# Designing a minibinder against CMP deaminase

The starting design is a 65-residue minibinder that lays two helices against its target, CMP deaminase.

Target sequence: MSITKEKALKFLKEADFKAKLFSKDNKRKVGAIILEKDSLIQLSCGYNGLPRKLKETKKRWSKKNKDLYVIHAETNAIIQASRTNSNINNSIMVCNRFPCHNCCLNIIQAGIKLLITVEPEWNSLSKKWKKSFYASKEMLDELKIDIIFFKESELI

Starting binder sequence: HFKYSMEELEYQIRYFREELQQFARELRRPGLSPSSRRRARYFYDETRIIIRAVAEMIREKRRKN

Predicted complex (target, then binder):
Amino acid sequence: MSITKEKALKFLKEADFKAKLFSKDNKRKVGAIILEKDSLIQLSCGYNGLPRKLKETKKRWSKKNKDLYVIHAETNAIIQASRTNSNINNSIMVCNRFPCHNCCLNIIQAGIKLLITVEPEWNSLSKKWKKSFYASKEMLDELKIDIIFFKESELI
Amino acid sequence: HFKYSMEELEYQIRYFREELQQFARELRRPGLSPSSRRRARYFYDETRIIIRAVAEMIREKRRKN
């Protein structure tokens, strides 16, 4: 993949800023952009939230229930490409958070070949998140899907 | 939003105004396929929403000064 590190950071900052505007998750605002590999044209984007037109309620956004109703930004971006009939095979994903194992499966099956993201604080992750993020990292490494990591401090 | 400095907001509105012009140029290209038009229209519309939101933040921050 030929994207420069400077351009990668610009798109990562864009994903982060858009997430701050569009995500309704008060605790974790996640944004994903999918880029065409050569031209860097934006093919799709997505933010974490409830499905379109589903009623926004405090119950659905509660810590207890969020996992039942909330679609993740990475997956939302992949599905949005379907709505515009955009081909995302061999594409680049930019996401302001490292993917959990479920989103990583979707990234792999979508044919995304480069991930630009924020490196998790590996040593401070809960046991649950360690298990999930290590599974993601293992799969990406095995399949030789490239990762460009930035630190959260570089988004400022 | 309260967390953004005026300098950051001015950078962001300039950045997205440039993106808006790029999507507008794409929409004006002759022979644009239906899928490419849907994609470019989506991003054009989203970018307009972003610009309106940032402009409102700038107005609110100026009101405080």

The binder's first helix rests on a target helix that presents E14, F17 and K18. Its second helix reaches from F17, L21 and F22 on that same helix across to the target's Q42 and the adjoining strand, which carries L43, S44, C45 and Y47. Amid these largely nonpolar contacts, binder E46 forms a salt bridge with target K18.

All structures and binding changes described here are a computational model's predictions, not experimental observations. Each step makes its substitutions in the running best and is compared with it.

## Step 1: F43L and I50L

Binder F43 lies against the target's Q42, L43, S44 and C45, while binder I50 sits on target K18, L21 and F22. With leucine at both positions, predicted binding is much weaker.

Position 50 keeps its partners, but position 43 retains only Q42 and S44, and binder E46 loses its salt bridge. Leucine may cover the strand less well than a flat ring, although the effects of the two substitutions cannot be separated. The starting design remains the running best.

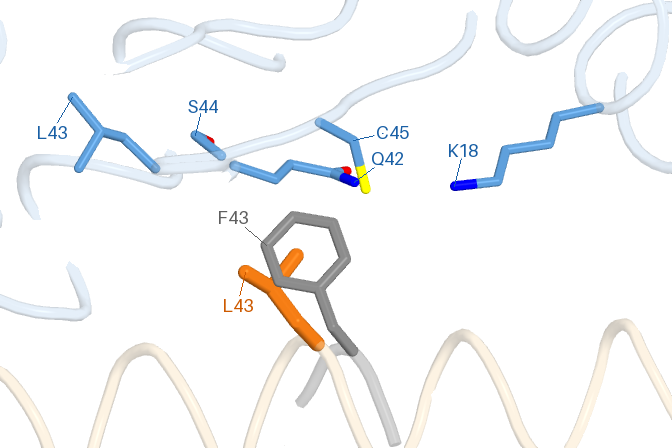
F43L beside target K18, Q42, L43, S44 and C45, with the old side chain in gray, the new one in orange and target residues in blue. Dashes in these pictures mark polar contacts in a single prediction; some don't hold up in repeat predictions, and the text doesn't count them.

## Step 2: F16L and R39P

Binder F16 touches target E14, F17 and K18. Binder R39 hydrogen-bonds to the backbone of target Q42 and leans on target L43. The pair of substitutions comes out far behind in the prediction.

The model finds no reliable placement for this binder. Proline lacks a backbone NH and may distort the second helix, while leucine offers less surface than phenylalanine. Neither is kept.

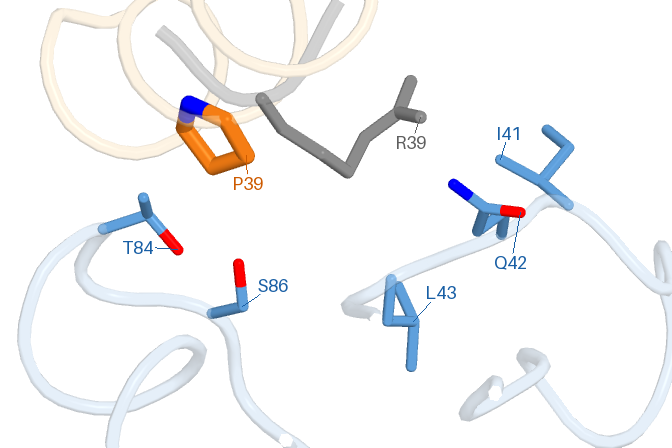
R39P near target Q42, L43, T84 and S86.

## Step 3: R38L, Y42S and E46P

In the binder's second helix, R38 touches target T84 and Y42 touches target C45 and Q80. E46, besides pairing with K18, contacts target F22 and hydrogen-bonds to target Y47. The combination is computed to be unfavorable and is dropped.

Leucine still reaches T84, but serine only grazes Q80 and T84, and proline hardly meets F22. Lost polar bonds, lost bulk and a proline within a helix could all contribute.

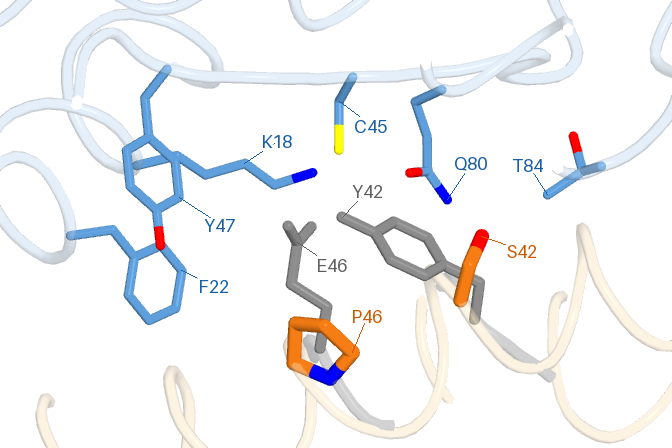
E46P and Y42S facing target K18, F22, C45, Y47, Q80 and T84.

## Step 4: R39K and F43L

Binder R39 and F43, a helical turn apart, both engage the target's Q42 and L43. After these substitutions the design is much less likely to bind, by the model, and the running best is unchanged.

No dependable bound arrangement emerges. Lysine preserves the charge but lacks arginine's broad hydrogen-bonding group, and leucine removes the ring, so together they may loosen the hold on the strand.

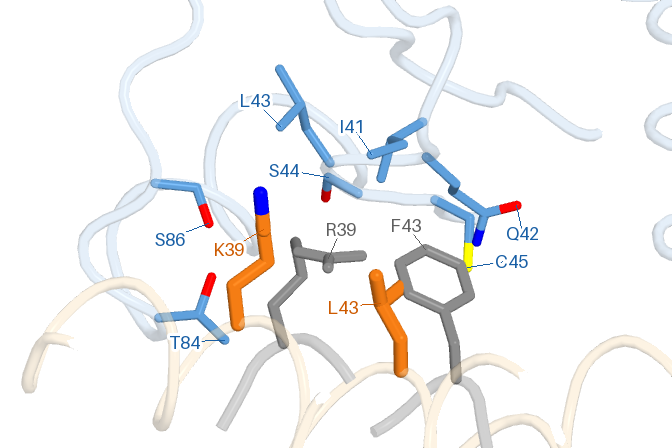
R39K and F43L near target Q42, L43, S44, C45 and S86.

## Step 5: F23Y

Binder F23, in the first helix, has no consistent contact with the target. With a hydroxyl added to its ring, predicted affinity is higher.

The tyrosine only brushes target Q42, which does little to explain the gain. A more polar ring may simply suit the edge of the interface. F23Y enters the running best.

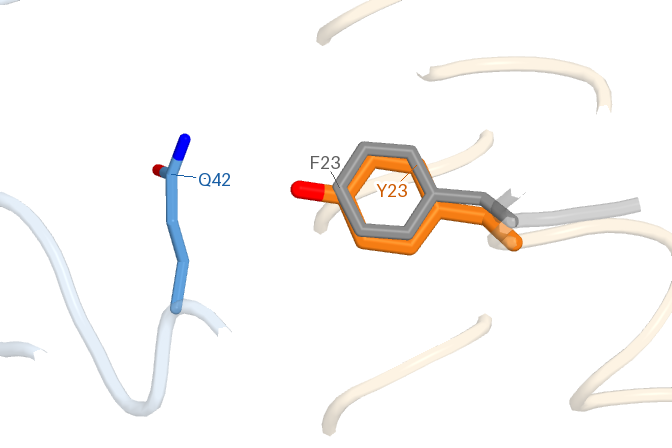
F23Y beside target Q42.

## Step 6: Y23G, E46L and I50L

Binder Y23 lightly touches target Q42, E46 bonds to target K18 and Y47, and I50 rests on target K18, L21 and F22. Replacing all three is computed to be strongly unfavorable, and none is carried forward.

The model cannot settle on a complex. Leucine cannot make glutamate's polar bonds, and glycine tends to destabilize a helix, but no single cause is isolated.

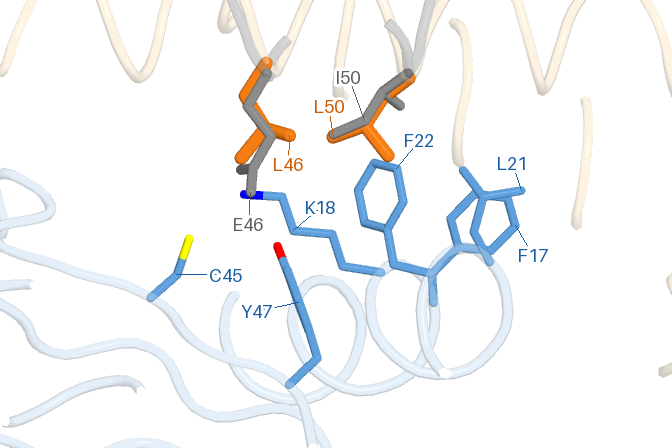
I50L and E46L near target F17, K18, L21, F22 and Y47.

## Step 7: F43H

Binder F43 spans the target from Q42 to C45. With histidine as the only change, predicted binding is weaker.

The new ring keeps Q42 and S44 but misses target L43 and C45, and binder E19 loses its hydrogen bond to target Q42. This result belongs to position 43 alone, and it suggests that a smaller, more polar ring fits the strand less well. Phenylalanine stays.

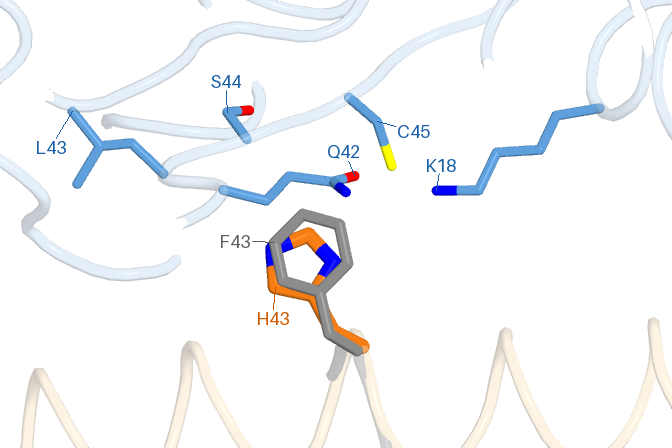
F43H against target Q42, L43, S44 and C45.

## Step 8: I49L

Binder I49 lies against target F22. Exchanging it for its isomer leaves predicted affinity about the same.

Leucine also touches F22, so this contact seems to accept either branching pattern. The hydrogen bond from binder E19 to target Q42 disappears with no evident net cost. The running best keeps I49.

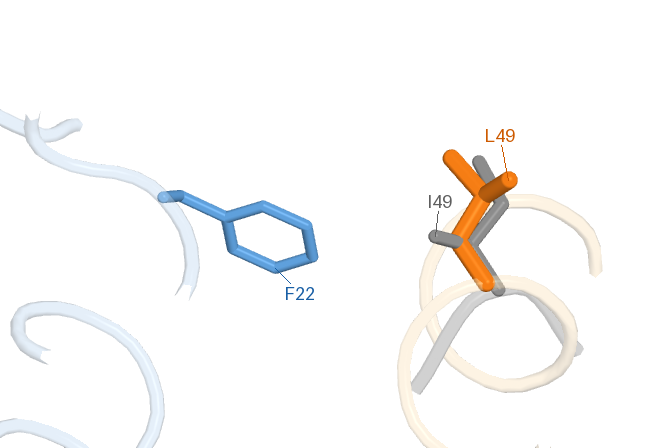
I49L next to target F22.

## Step 9: F2M and F43L

Binder F2, in the N-terminal loop, has no persistent target partner, whereas F43 covers the target strand. This variant comes out behind in the prediction and is set aside.

Methionine reaches target K20, but the leucine holds only target Q42, and binder E46 loses its contacts with target K18, F22 and Y47. As in step 1, leucine at 43 coincides with a broken salt bridge, hinting that the ring helps position this stretch of helix.

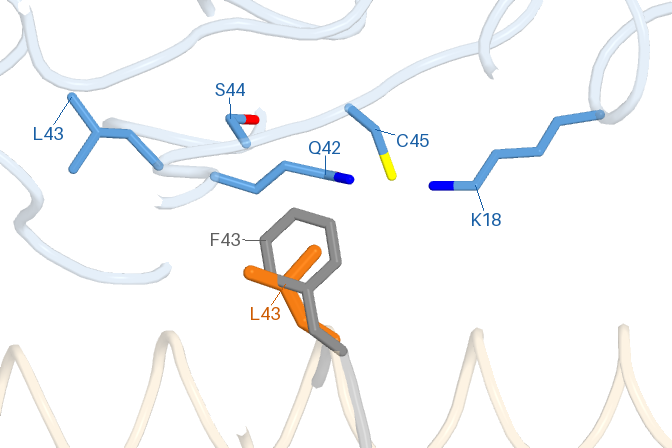
F43L near target K18, Q42, L43, S44 and C45.

## Step 10: Y4V, E46L and V54W

Binder Y4 and V54 both touch target F17, and E46 links to target K18 and Y47. Predicted affinity is far lower for the triple substitution, which is discarded.

The binder has no well-defined position on the target. Shrinking one neighbor of F17 while greatly enlarging another may upset the packing, and leucine again removes the charge that pairs with K18.

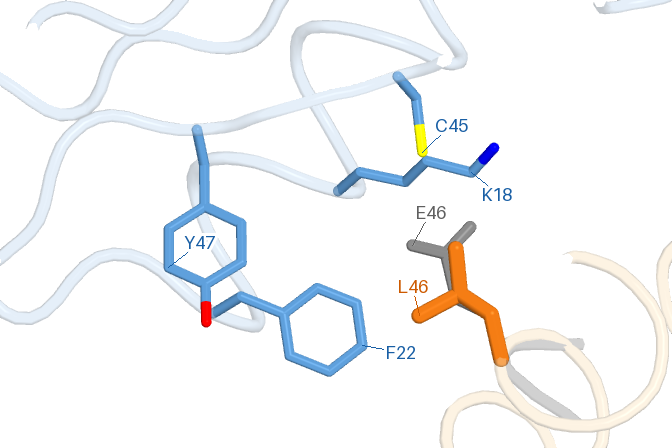
E46L near target K18, F22, C45 and Y47.

## Step 11: R39K and F43W

Binder R39 bonds to the backbone of target Q42, and F43 sits on the strand beside it. By the model, the substituted design is far less likely to bind.

It yields no trustworthy complex. Tryptophan may be too bulky here, but R39K was also present in step 4 and could account for much of either loss. The running best stands.

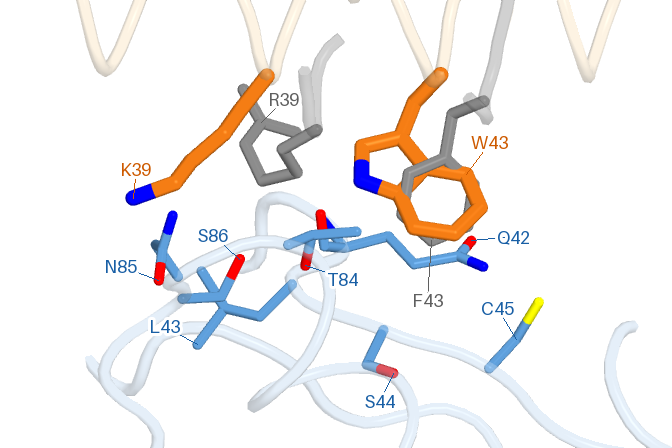
F43W and R39K near target Q42, L43, S44, C45 and S86.

## Step 12: E19F and R38F

Binder E19 hydrogen-bonds to target Q42 but also lies near the like charge of target E14. Binder R38 touches target T84. Two phenylalanines here come out far behind in the prediction, and neither is retained.

The ring at 19 scarcely reaches E14, and the ring at 38 still touches T84. Any relief of repulsion is apparently outweighed, perhaps because both rings face polar surroundings and add little packing.

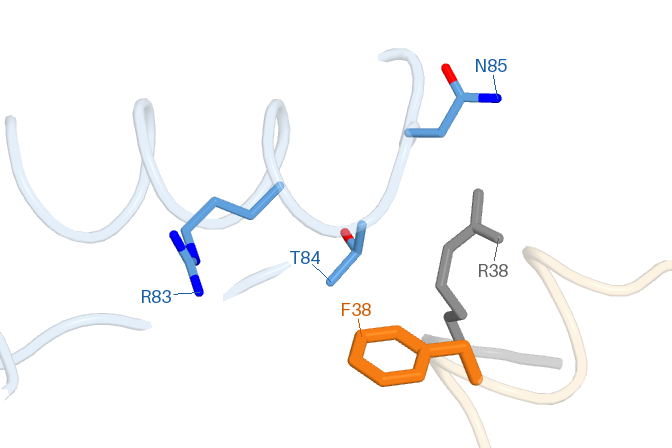
R38F beside target R83, T84 and N85.

## Step 13: Y11W and Q12F

Binder Y11 makes no lasting target contact, and Q12 touches target F17. The two substitutions are computed to be favorable, and both join the running best.

W11 now rests on target K10, and F12 on target K13 and F17. Aromatic rings can lie along the hydrocarbon stems of lysines, which may explain the gain, though the pair shares the credit. Binder E8, I50 and A53 also pick up target I156, F17 and L21, respectively, while some contacts lapse, including binder F16 with target K18.

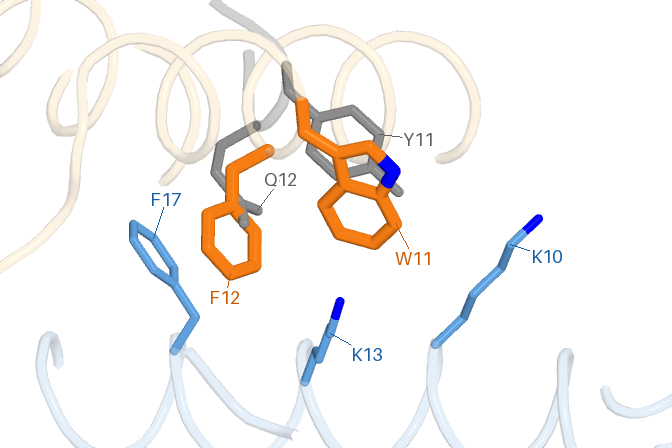
Q12F and Y11W against target K10, K13 and F17.

## Step 14: F43Y and E46D

Binder F43 covers the target strand, and E46 reaches target K18, F22 and Y47. Each replacement is chemically conservative. Predicted binding is much weaker, and the pair is dropped.

Tyrosine keeps Q42, S44 and C45 and adds a hydrogen bond to the C45 backbone, but loses target L43. Aspartate holds no stable contact at all. Being one methylene shorter, it probably cannot reach glutamate's partners, although the tyrosine may share the blame.

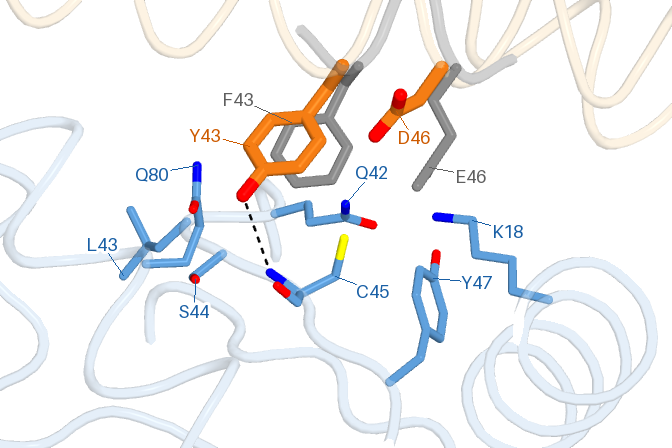
F43Y and E46D near target K18, Q42, S44, C45 and Y47.

## Step 15: E46K and M57H

Binder E46 pairs with target K18, and M57 now touches target F17. With these substitutions, predicted affinity is lower.

Lysine lies against target F22 and C45 but forms neither the salt bridge nor the hydrogen bond to Y47. The histidine has no regular partner, and binder I50 loses F17. These losses seem to outweigh contacts gained with target Q80, T84 and N85. The running best keeps E46 and M57.

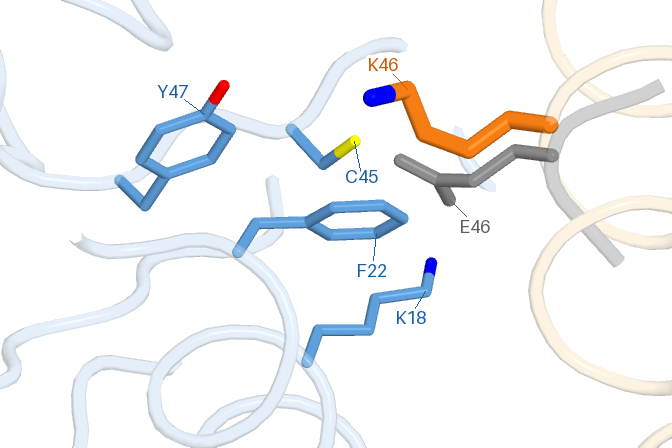
E46K facing target K18, F22, C45 and Y47.

## Step 16: F2M, Y42M and V54I

In the running best, binder F2 now touches target K20 and L21, Y42 touches target C45, and V54 touches target F17. The combination comes out ahead in the prediction and becomes the running best.

M2 adds F17 to its partners, I54 stays on F17, and M42 only skims target Q80. Binder R39 trades its hydrogen bond to Q42 for one to target S86, while F16 regains target K18 and M57 leaves F17. A closer nonpolar fit around F17 is a plausible cause, but F2M also appeared in step 9, and none of the three is tested alone.

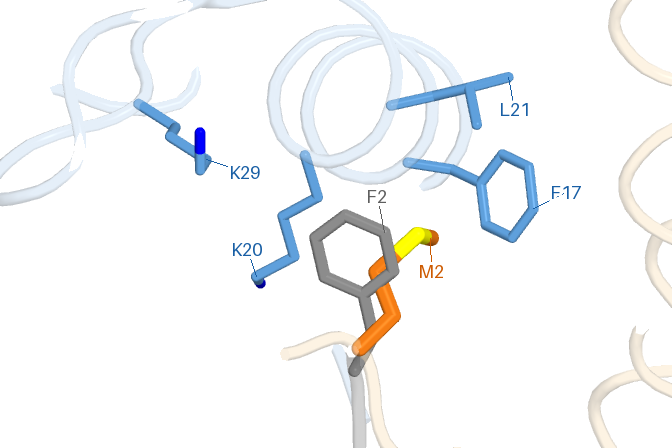
F2M beside target F17, K20 and L21.

## Step 17: F12L, F43R and M57S

Binder F12 rests on target K13 and F17, F43 lies on the strand, and M57 just reaches target L21. The three substitutions are computed to be strongly unfavorable and are not adopted.

Leucine keeps F17 and exchanges K13 for target I156, while serine makes no sustained contact. Arginine gives up the strand and brings a positive charge close to target K18, a likely source of repulsion. Binder M2 also loses target K20 and L21.

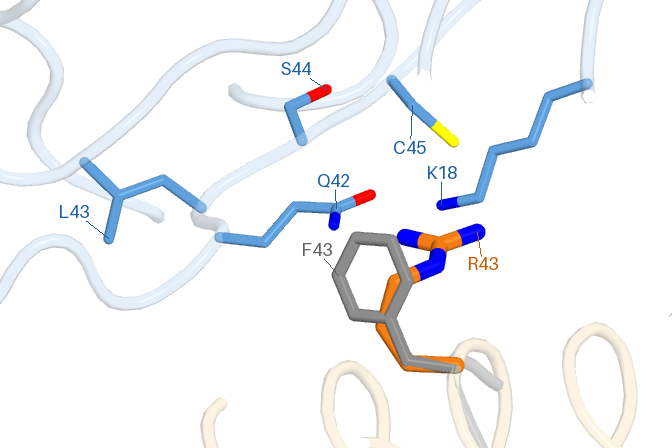
F43R near target K18, Q42, L43, S44 and C45.

## What the target wants from a binder

The best design overall comes from step 16 and carries F2M, Y11W, Q12F, F23Y, Y42M and V54I. Its predicted binding is much stronger than that of the starting design, and the model is confident of its interface.

Final binder sequence: HMKYSMEELEWFIRYFREELQQYARELRRPGLSPSSRRRARMFYDETRIIIRAIAEMIREKRRKN

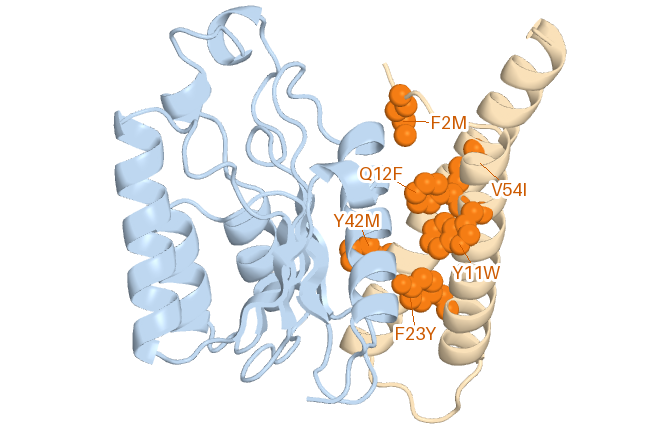
The final complex, with the target in pale blue, the binder in pale orange and side chains that differ from the start as orange spheres.

The predictions favor broad nonpolar cover of the target's F17, L21 and F22. Binder M2, Y4, F12, F16, I50 and I54 surround F17, while A53 meets L21 and position 49, as isoleucine or leucine, meets F22. Aromatic rings at binder positions 11 and 12 are favored as a pair beside target K10 and K13, and tyrosine is preferred to phenylalanine at 23.

On the strand side, the predictions favor phenylalanine at binder position 43 and glutamate at 46, which has the charge and length to reach target K18 and Y47. Every variant replacing either comes out behind, although only F43H is tested alone. Arginine at 39, bonding to the target's Q42 or S86, also appears worth keeping.

The predictions argue against prolines in the second helix, positive charges at 43 or 46 near target K18, and paired phenylalanines at the polar positions 19 and 38. They favor leaving R39, F43 and E46 in place while extending the packing along the target helix from K10 to F22.